Editing a nanobody against an antirestriction protein

The target is an antirestriction protein from Burkholderiaceae, or possibly one domain of it: MNEVNAVAVAVTSSVVPDRQREGFFPRHLGRYFLQGEGMMFDWARRLSVDYNGGSWTFFDLSNGGFFAAPDHHGNFHVEWNLNSFIGDLPAESFGIVVTLFALCHLAELTSDDAIIERFHLLREFALTHKDAAQIFRAID

The starting binder is a nanobody (VHH): QVQLVESGGALVQPGGSLRLSCAASGFTSSLYWASWYRQAPGKEREWVAGMLSFDGSTSYEDSVKGRFTISRDDARNTVYLQMNSLKPEDTAVYYCNVFRFDEYWGQGTQVTVSS

The predicted pose of the binder on its target:
């Protein structure tokens, strides 16, 4: 009798529709949602001179995590001096990096279990992302 | 389409006062965070003051507490920064910032405090 090996289910992403945008950050970040939004935008500005505000697309992950990415045509030039990272990332990969930085920062300030969990859930998704190598270098 | 337009920046003497305005158009959310930032020559942009639209609660960077006041006029869709007892170190370009799930910046208005 042949054993069938279990197939690992990959974490997938889906775009949050326009009518559900206002609830996106509250359902992931709870009472810290506005602080978390501010940290997202602040980290985006810290990491790339190409970011100067604008609209964002929101993504839910199949494992319960999330990320957001700026609506931008082209790459973001990213530099982070503390880990010497320099690289160009498309908007989705840039958004994943920004979200990981913001979640880490918010978790340090709040010690909130749901926020800590969101960091790990997004990190799980990033492991199989096409830009995983650059993403993990950026957040090292 | 959201636009933020700052006005009111000027040259003033130390100890003087200014009122900055940030007129918003196209902004549809009733819940938002509004802020003023400033950037002095050779320095990074820094947060100065913020206000939550929901309850009007405010916060300030320590060096401006008691001198600066953020406020708004809902009828005019405008956020203000009243700046009193101005000092040379307040010299900067002042930027209006508004966010709720998206982030918007104005073009900036120059404040120069010099004798």

On the target, the site combines helical residues (R21, E22, F25, P26, F33, L34, E37, G38, F41, D42 and R45), a loop from Y51 to S55, and the strand residues W56 and F58. The nanobody meets it mainly through CDR3, with contributions from CDR1 and framework residue W105. Positions are numbered sequentially along each chain, not by an antibody scheme.

Every structure and every verdict on binding here comes from computation rather than experiment. Each design is one edit away from the running best, which at first is the starting binder.

1. Would you keep or drop the design with E to N at position 103? Drop it; predicted binding suffers badly. In CDR3, E103 forms a salt bridge with the target's R45, hydrogen bonds to Y51, packs against F41 and pairs backbone to backbone with G54. With N, the binder has no reliable placement on the target. Asparagine is shorter and uncharged, so losing the pairing with R45 is a likely cause.

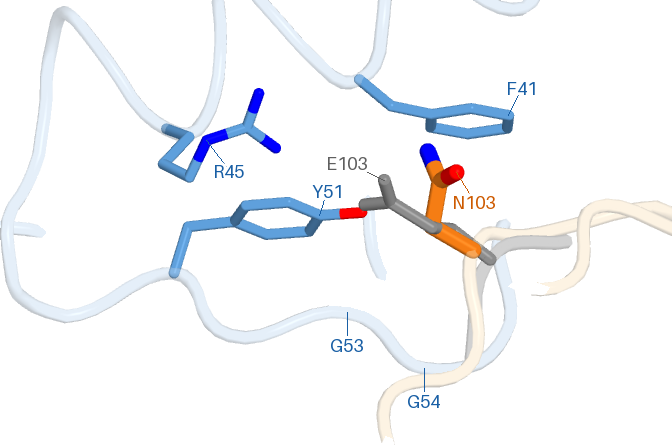
E to N at position 103, overlaid on the earlier pose near target F41, R45, Y51 and G54, with the old side chain gray, the new one orange and target residues blue. Each close-up shows one of several predicted models, with close polar atoms joined by dashes; only those that persist from model to model count as bonds in the text.

2. What is the expected affinity change for F to T at position 99? A large decrease. The ring of F99, in CDR3, lies against the target's L34, E37, G38 and F41, and the T design yields no trustworthy complex. Glycine leaves room on a helix surface for a broad side chain, and small, polar threonine probably cannot cover that patch.

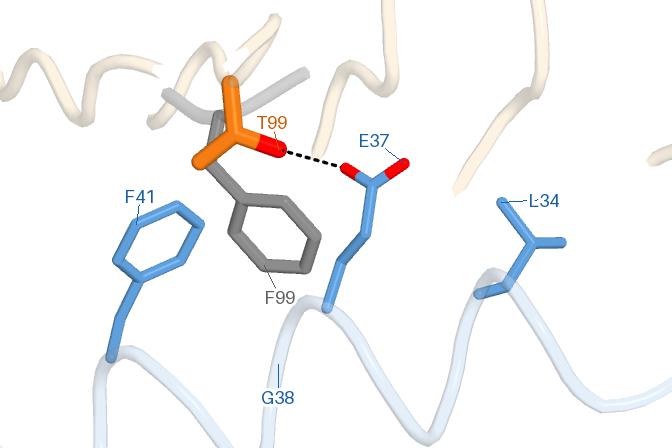
F to T at position 99, with target L34, E37, G38 and F41.

3. Does the design with R to Y at position 100 retain less predicted affinity than the running best? Yes, far less. The binder's R100, also in CDR3, makes a salt bridge with the target's E37, hydrogen bonds to the backbone of E22 and packs against F33 and E37. With Y, the docking becomes uncertain. Tyrosine could in principle lie against F33, but it has no positive charge to offer E37.

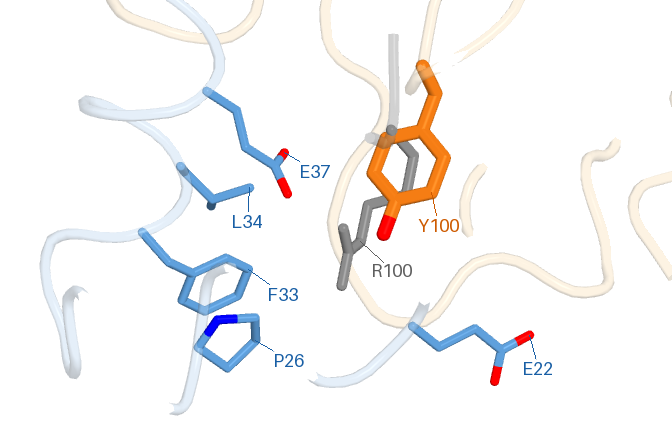
R to Y at position 100, with target E22, F33 and E37.

4. Assume R to M at position 100 is introduced. Is binding predicted to drop? Yes, steeply, and no dependable pose emerges. Methionine resembles the long, flexible stem of arginine but lacks its charged, hydrogen-bonding tip. Taken with the tyrosine result, this suggests that packing alone cannot replace the links to the target's E37 and E22.

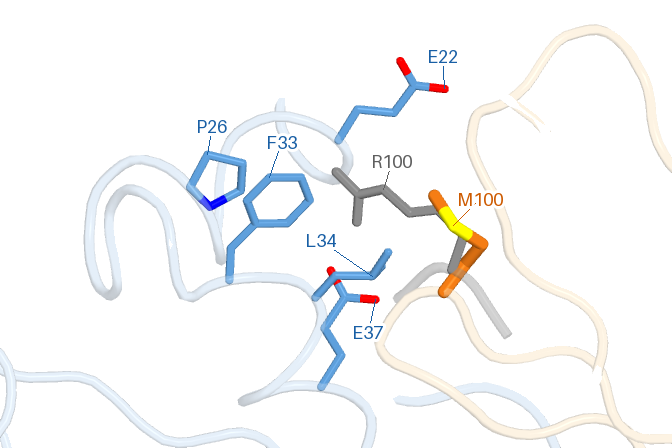
R to M at position 100, overlaid on the earlier pose near target E22, F33 and E37.

5. Tell me plainly: is D to A at position 102 predicted to help or harm binding? It harms it greatly. In CDR3, D102 forms a salt bridge with the target's R21, rests against S55 and hydrogen bonds to the backbone of W56. Alanine's methyl group can make neither polar interaction, which may be why this design finds no settled position on the target.

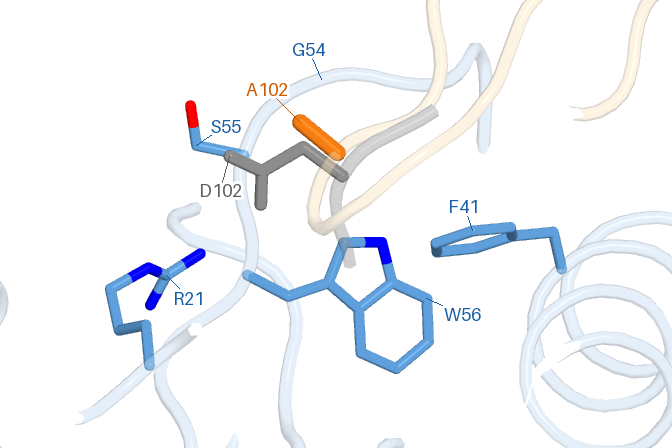
D to A at position 102, with target R21, S55 and W56.

6. Does D to G at position 102 help or hurt predicted binding? It hurts, by a wide margin. Glycine loses aspartate's bonds to R21 and W56 and only grazes the target's E37, F41 and G54 to W56. Elsewhere, the binder's F101 gains backbone hydrogen bonds to R21 and W56, and its L52 meets the target's L34. However, F99 loses its packing on L34, and R100 its packing on F33 and E37. The loop seems to shift without its anchor, and the new contacts do not compensate.

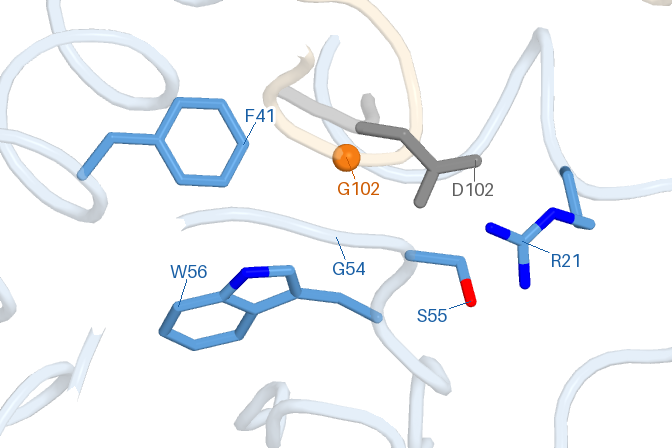
D to G at position 102, with target R21, F41, G54, S55 and W56.

7. Is the design with F to L at position 99 one to keep or to drop? Drop it; modelled binding is much weaker, with no credible docked arrangement. Leucine preserves the hydrophobic character that threonine gives up, yet also fails to stand in for F99. The target's surface across L34, E37, G38 and F41 appears to need the size or flatness of the ring.

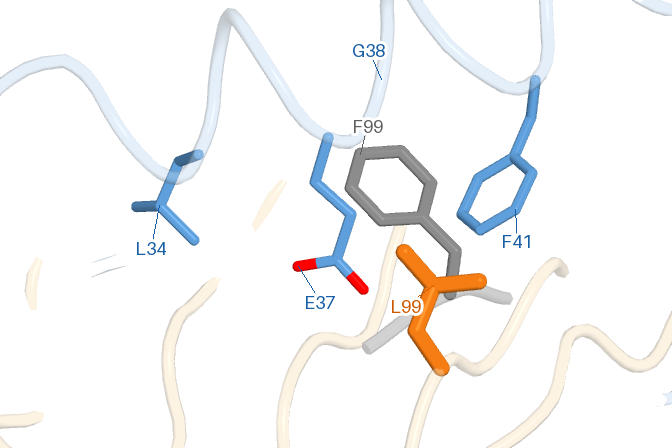
F to L at position 99, with target L34, E37, G38 and F41.

8. What change in affinity is expected from E to W at position 103? A sharp decrease, and the binder's placement is left in doubt. Tryptophan offers more surface for the target's F41, but it gives up the salt bridge with R45 and may crowd the loop around Y51. Since both a smaller and a larger neutral residue fare badly, the negative charge looks important.

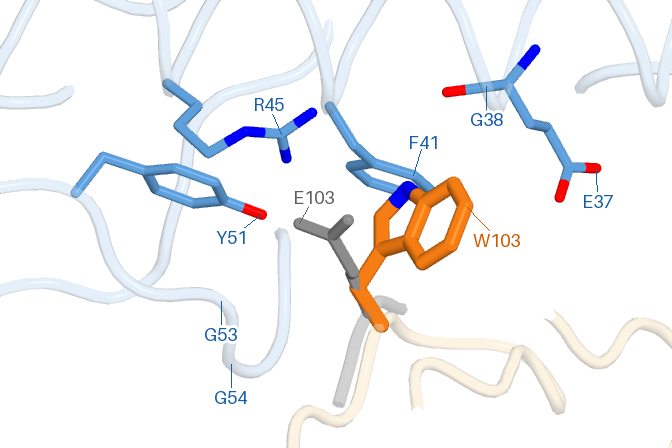
E to W at position 103, overlaid on the earlier pose near target F41, R45, Y51 and G54.

9. With L to F at position 31, is the binder predicted to hold less affinity than the running best? Yes, much less. L31 sits in CDR1 and packs against the target's F33, whereas the F design has no well-defined pose. Two phenyl rings often pack well together, so the starting contact does not explain this loss.

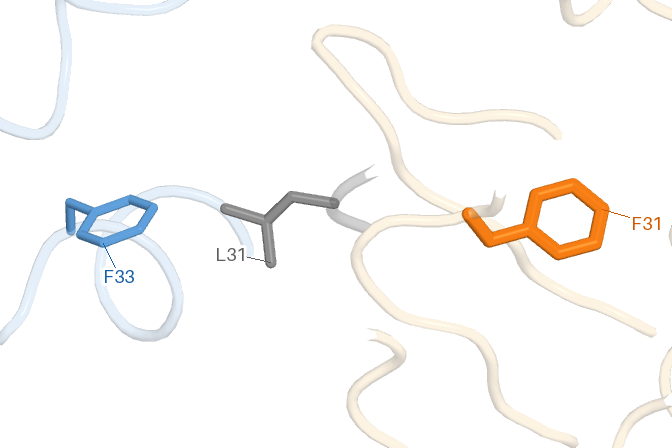
L to F at position 31, overlaid on the earlier pose beside target F33.

10. Suppose D to E at position 102 is introduced. Is binding predicted to fall? Yes, a long way, and the complex cannot be modelled with any assurance. Glutamate keeps the negative charge but carries it one carbon farther out. That probably spoils the geometry that lets aspartate reach both the target's R21 and the backbone of W56.

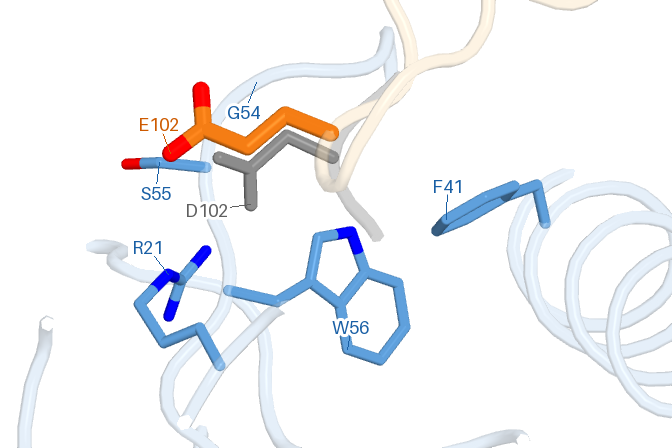
D to E at position 102, overlaid on the earlier pose near target R21, S55 and W56.

11. Put plainly, is S to I at position 29 expected to help or harm binding? It does considerable harm. S29, in CDR1, only brushes the target's E22, yet the I design has no reliable fit. So faint a contact does not account for the result. A branched hydrophobic side chain might disturb CDR1 or sit poorly beside an acidic residue.

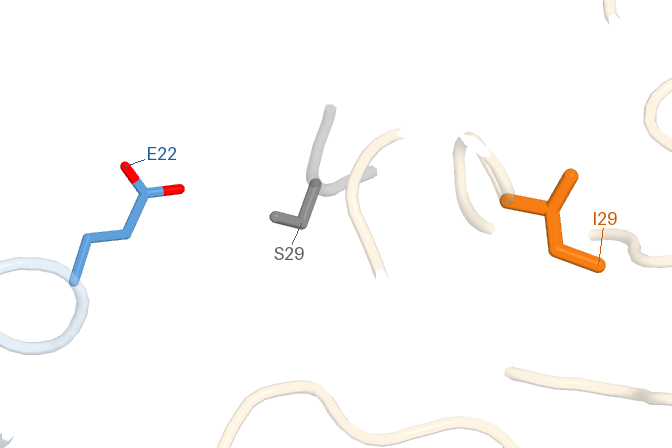
S to I at position 29, overlaid on the earlier pose beside target E22.

12. Does D to N at position 102 help or hurt computed binding? It hurts, clearly though less than the earlier edits here. Asparagine has nearly the shape of aspartate, and it keeps the packing on the target's S55 and the hydrogen bond to the W56 backbone. The salt bridge with R21 becomes an ordinary hydrogen bond. Shape thus seems to preserve the pose, while charge adds predicted strength.

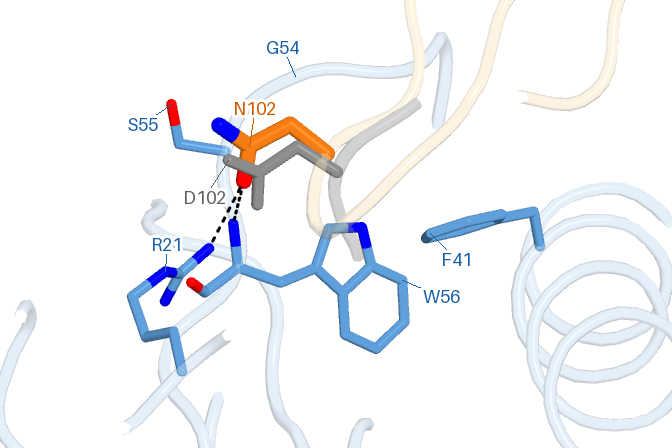
D to N at position 102, with target R21, S55 and W56.

13. Would you keep D to Y at position 102, or drop it? Drop it; predicted binding deteriorates severely, and no convincing pose remains. Tyrosine removes the charge that pairs with the target's R21 and brings a large ring to the spot beside S55 and W56. This fits the view that the position needs a short polar group.

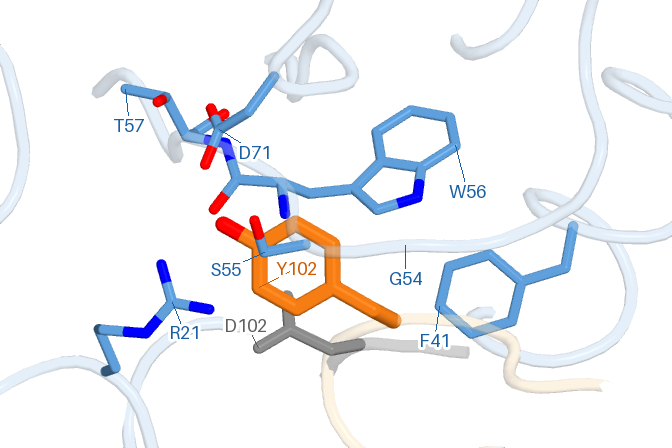
D to Y at position 102, overlaid on the earlier pose near target R21, S55 and W56.

14. How is affinity expected to change with S to F at position 29? It decreases greatly, and the light touch on the target's E22 gives way to an uncertain docking. Again the contacts offer little explanation. With isoleucine and phenylalanine both faring poorly, this part of CDR1 may need a small or polar residue.

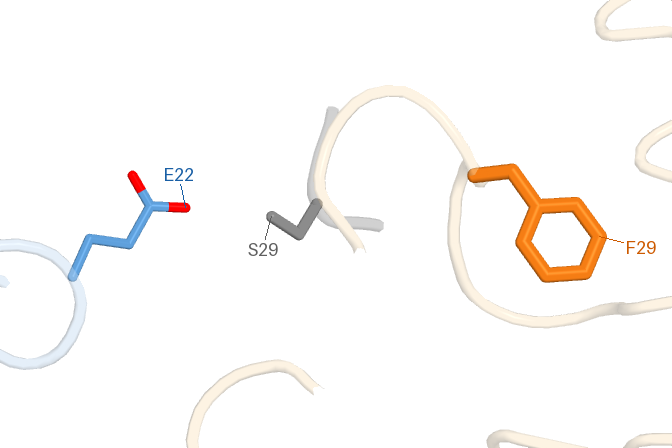
S to F at position 29, overlaid on the earlier pose beside target E22.

15. Does F to H at position 101 leave less predicted affinity than the running best has? Yes, far less. The side chain of F101, in CDR3, nestles among the target's R21, E22, F25 and F58, while its backbone hydrogen bonds to E37. The H design cannot be placed dependably. Histidine keeps a ring but is much more polar, probably a poor match for F25 and F58.

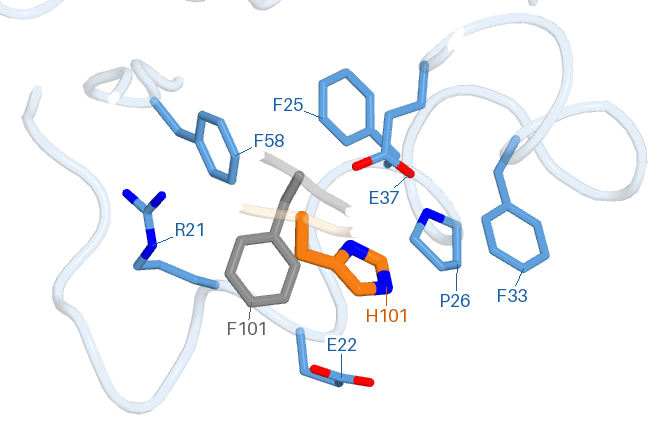
F to H at position 101, with target R21, E22, F25, E37 and F58.

16. Assume L to Y at position 31 is introduced. Is binding predicted to drop? No, it is predicted to rise, and this design becomes the running best. Where leucine packs against the target's F33, tyrosine packs against both F33 and L34. The wider contact may help, but a ring alone cannot be the reason, since phenylalanine fares so badly here. The hydroxyl presumably matters, although no hydrogen bond to the target appears to explain it.

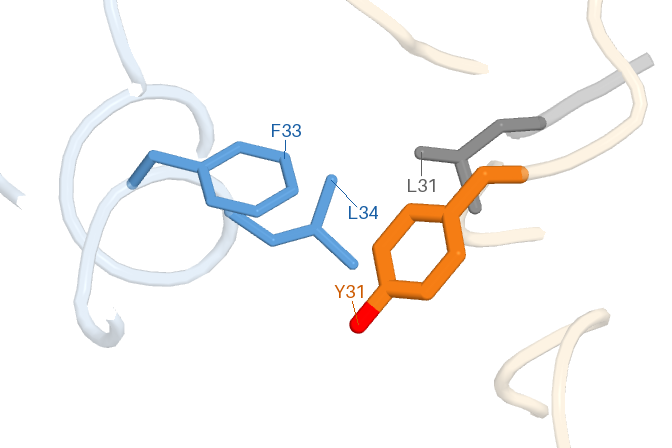
L to Y at position 31, with target F33 and L34.

17. Tell me plainly: is F to L at position 101 predicted to help or harm binding? It helps, and the edit is carried forward alongside Y31. Leucine touches the same target residues as phenylalanine, R21, E22, F25 and F58, and keeps the backbone hydrogen bond to E37. The contacts therefore do not explain the gain. Given the histidine result, this pocket seems to favor a nonpolar side chain, and leucine may simply fit more comfortably.

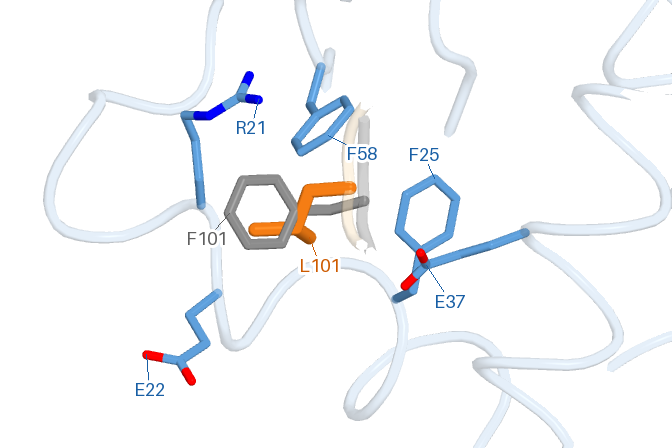
F to L at position 101, with target R21, E22, F25, E37 and F58.

The best design overall combines L to Y at position 31 with F to L at position 101. Its interface is modelled with confidence, and it is predicted to bind far better than the starting binder: QVQLVESGGALVQPGGSLRLSCAASGFTSSYYWASWYRQAPGKEREWVAGMLSFDGSTSYEDSVKGRFTISRDDARNTVYLQMNSLKPEDTAVYYCNVFRLDEYWGQGTQVTVSS

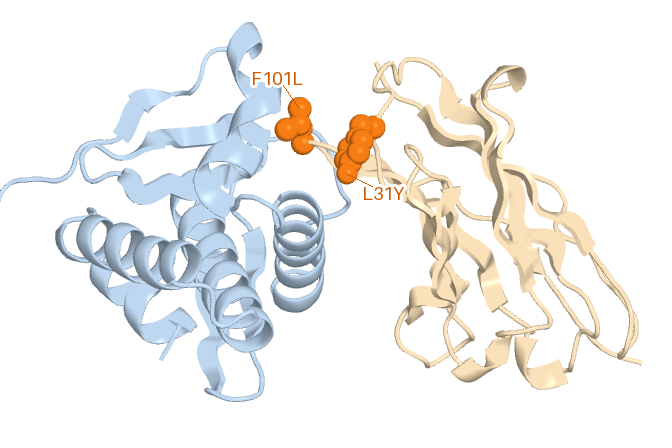
The whole final complex, with the target pale blue, the binder pale orange and the side chains that differ from the start as orange spheres.

What does this target want from a binder? The predictions favor an interface carried by CDR3 positions 99 to 103, with three charges matched to the target: R100 to E37, D102 to R21 and E103 to R45. At 102, length appears to matter as well as charge. Between the charges, the predictions favor a broad ring, F99, over the target's helix from L34 to F41, and a compact nonpolar residue, L101, against F25 and F58. In CDR1 they favor tyrosine at 31, against F33 and L34, and the original serine at 29. The binder's Y104 and W105 also rest against the target's G54 and R45, respectively, but no edit tests them.

The predictions argue against neutralizing any of the three charges, changing the length of the side chain at 102, replacing the ring at 99 with something smaller, or putting polar histidine at 101 or a bulky hydrophobic residue at 29. They also caution against treating similar residues as interchangeable: leucine improves on phenylalanine at 101 but falls far short of it at 99, and tyrosine is favored at 31 where phenylalanine is not.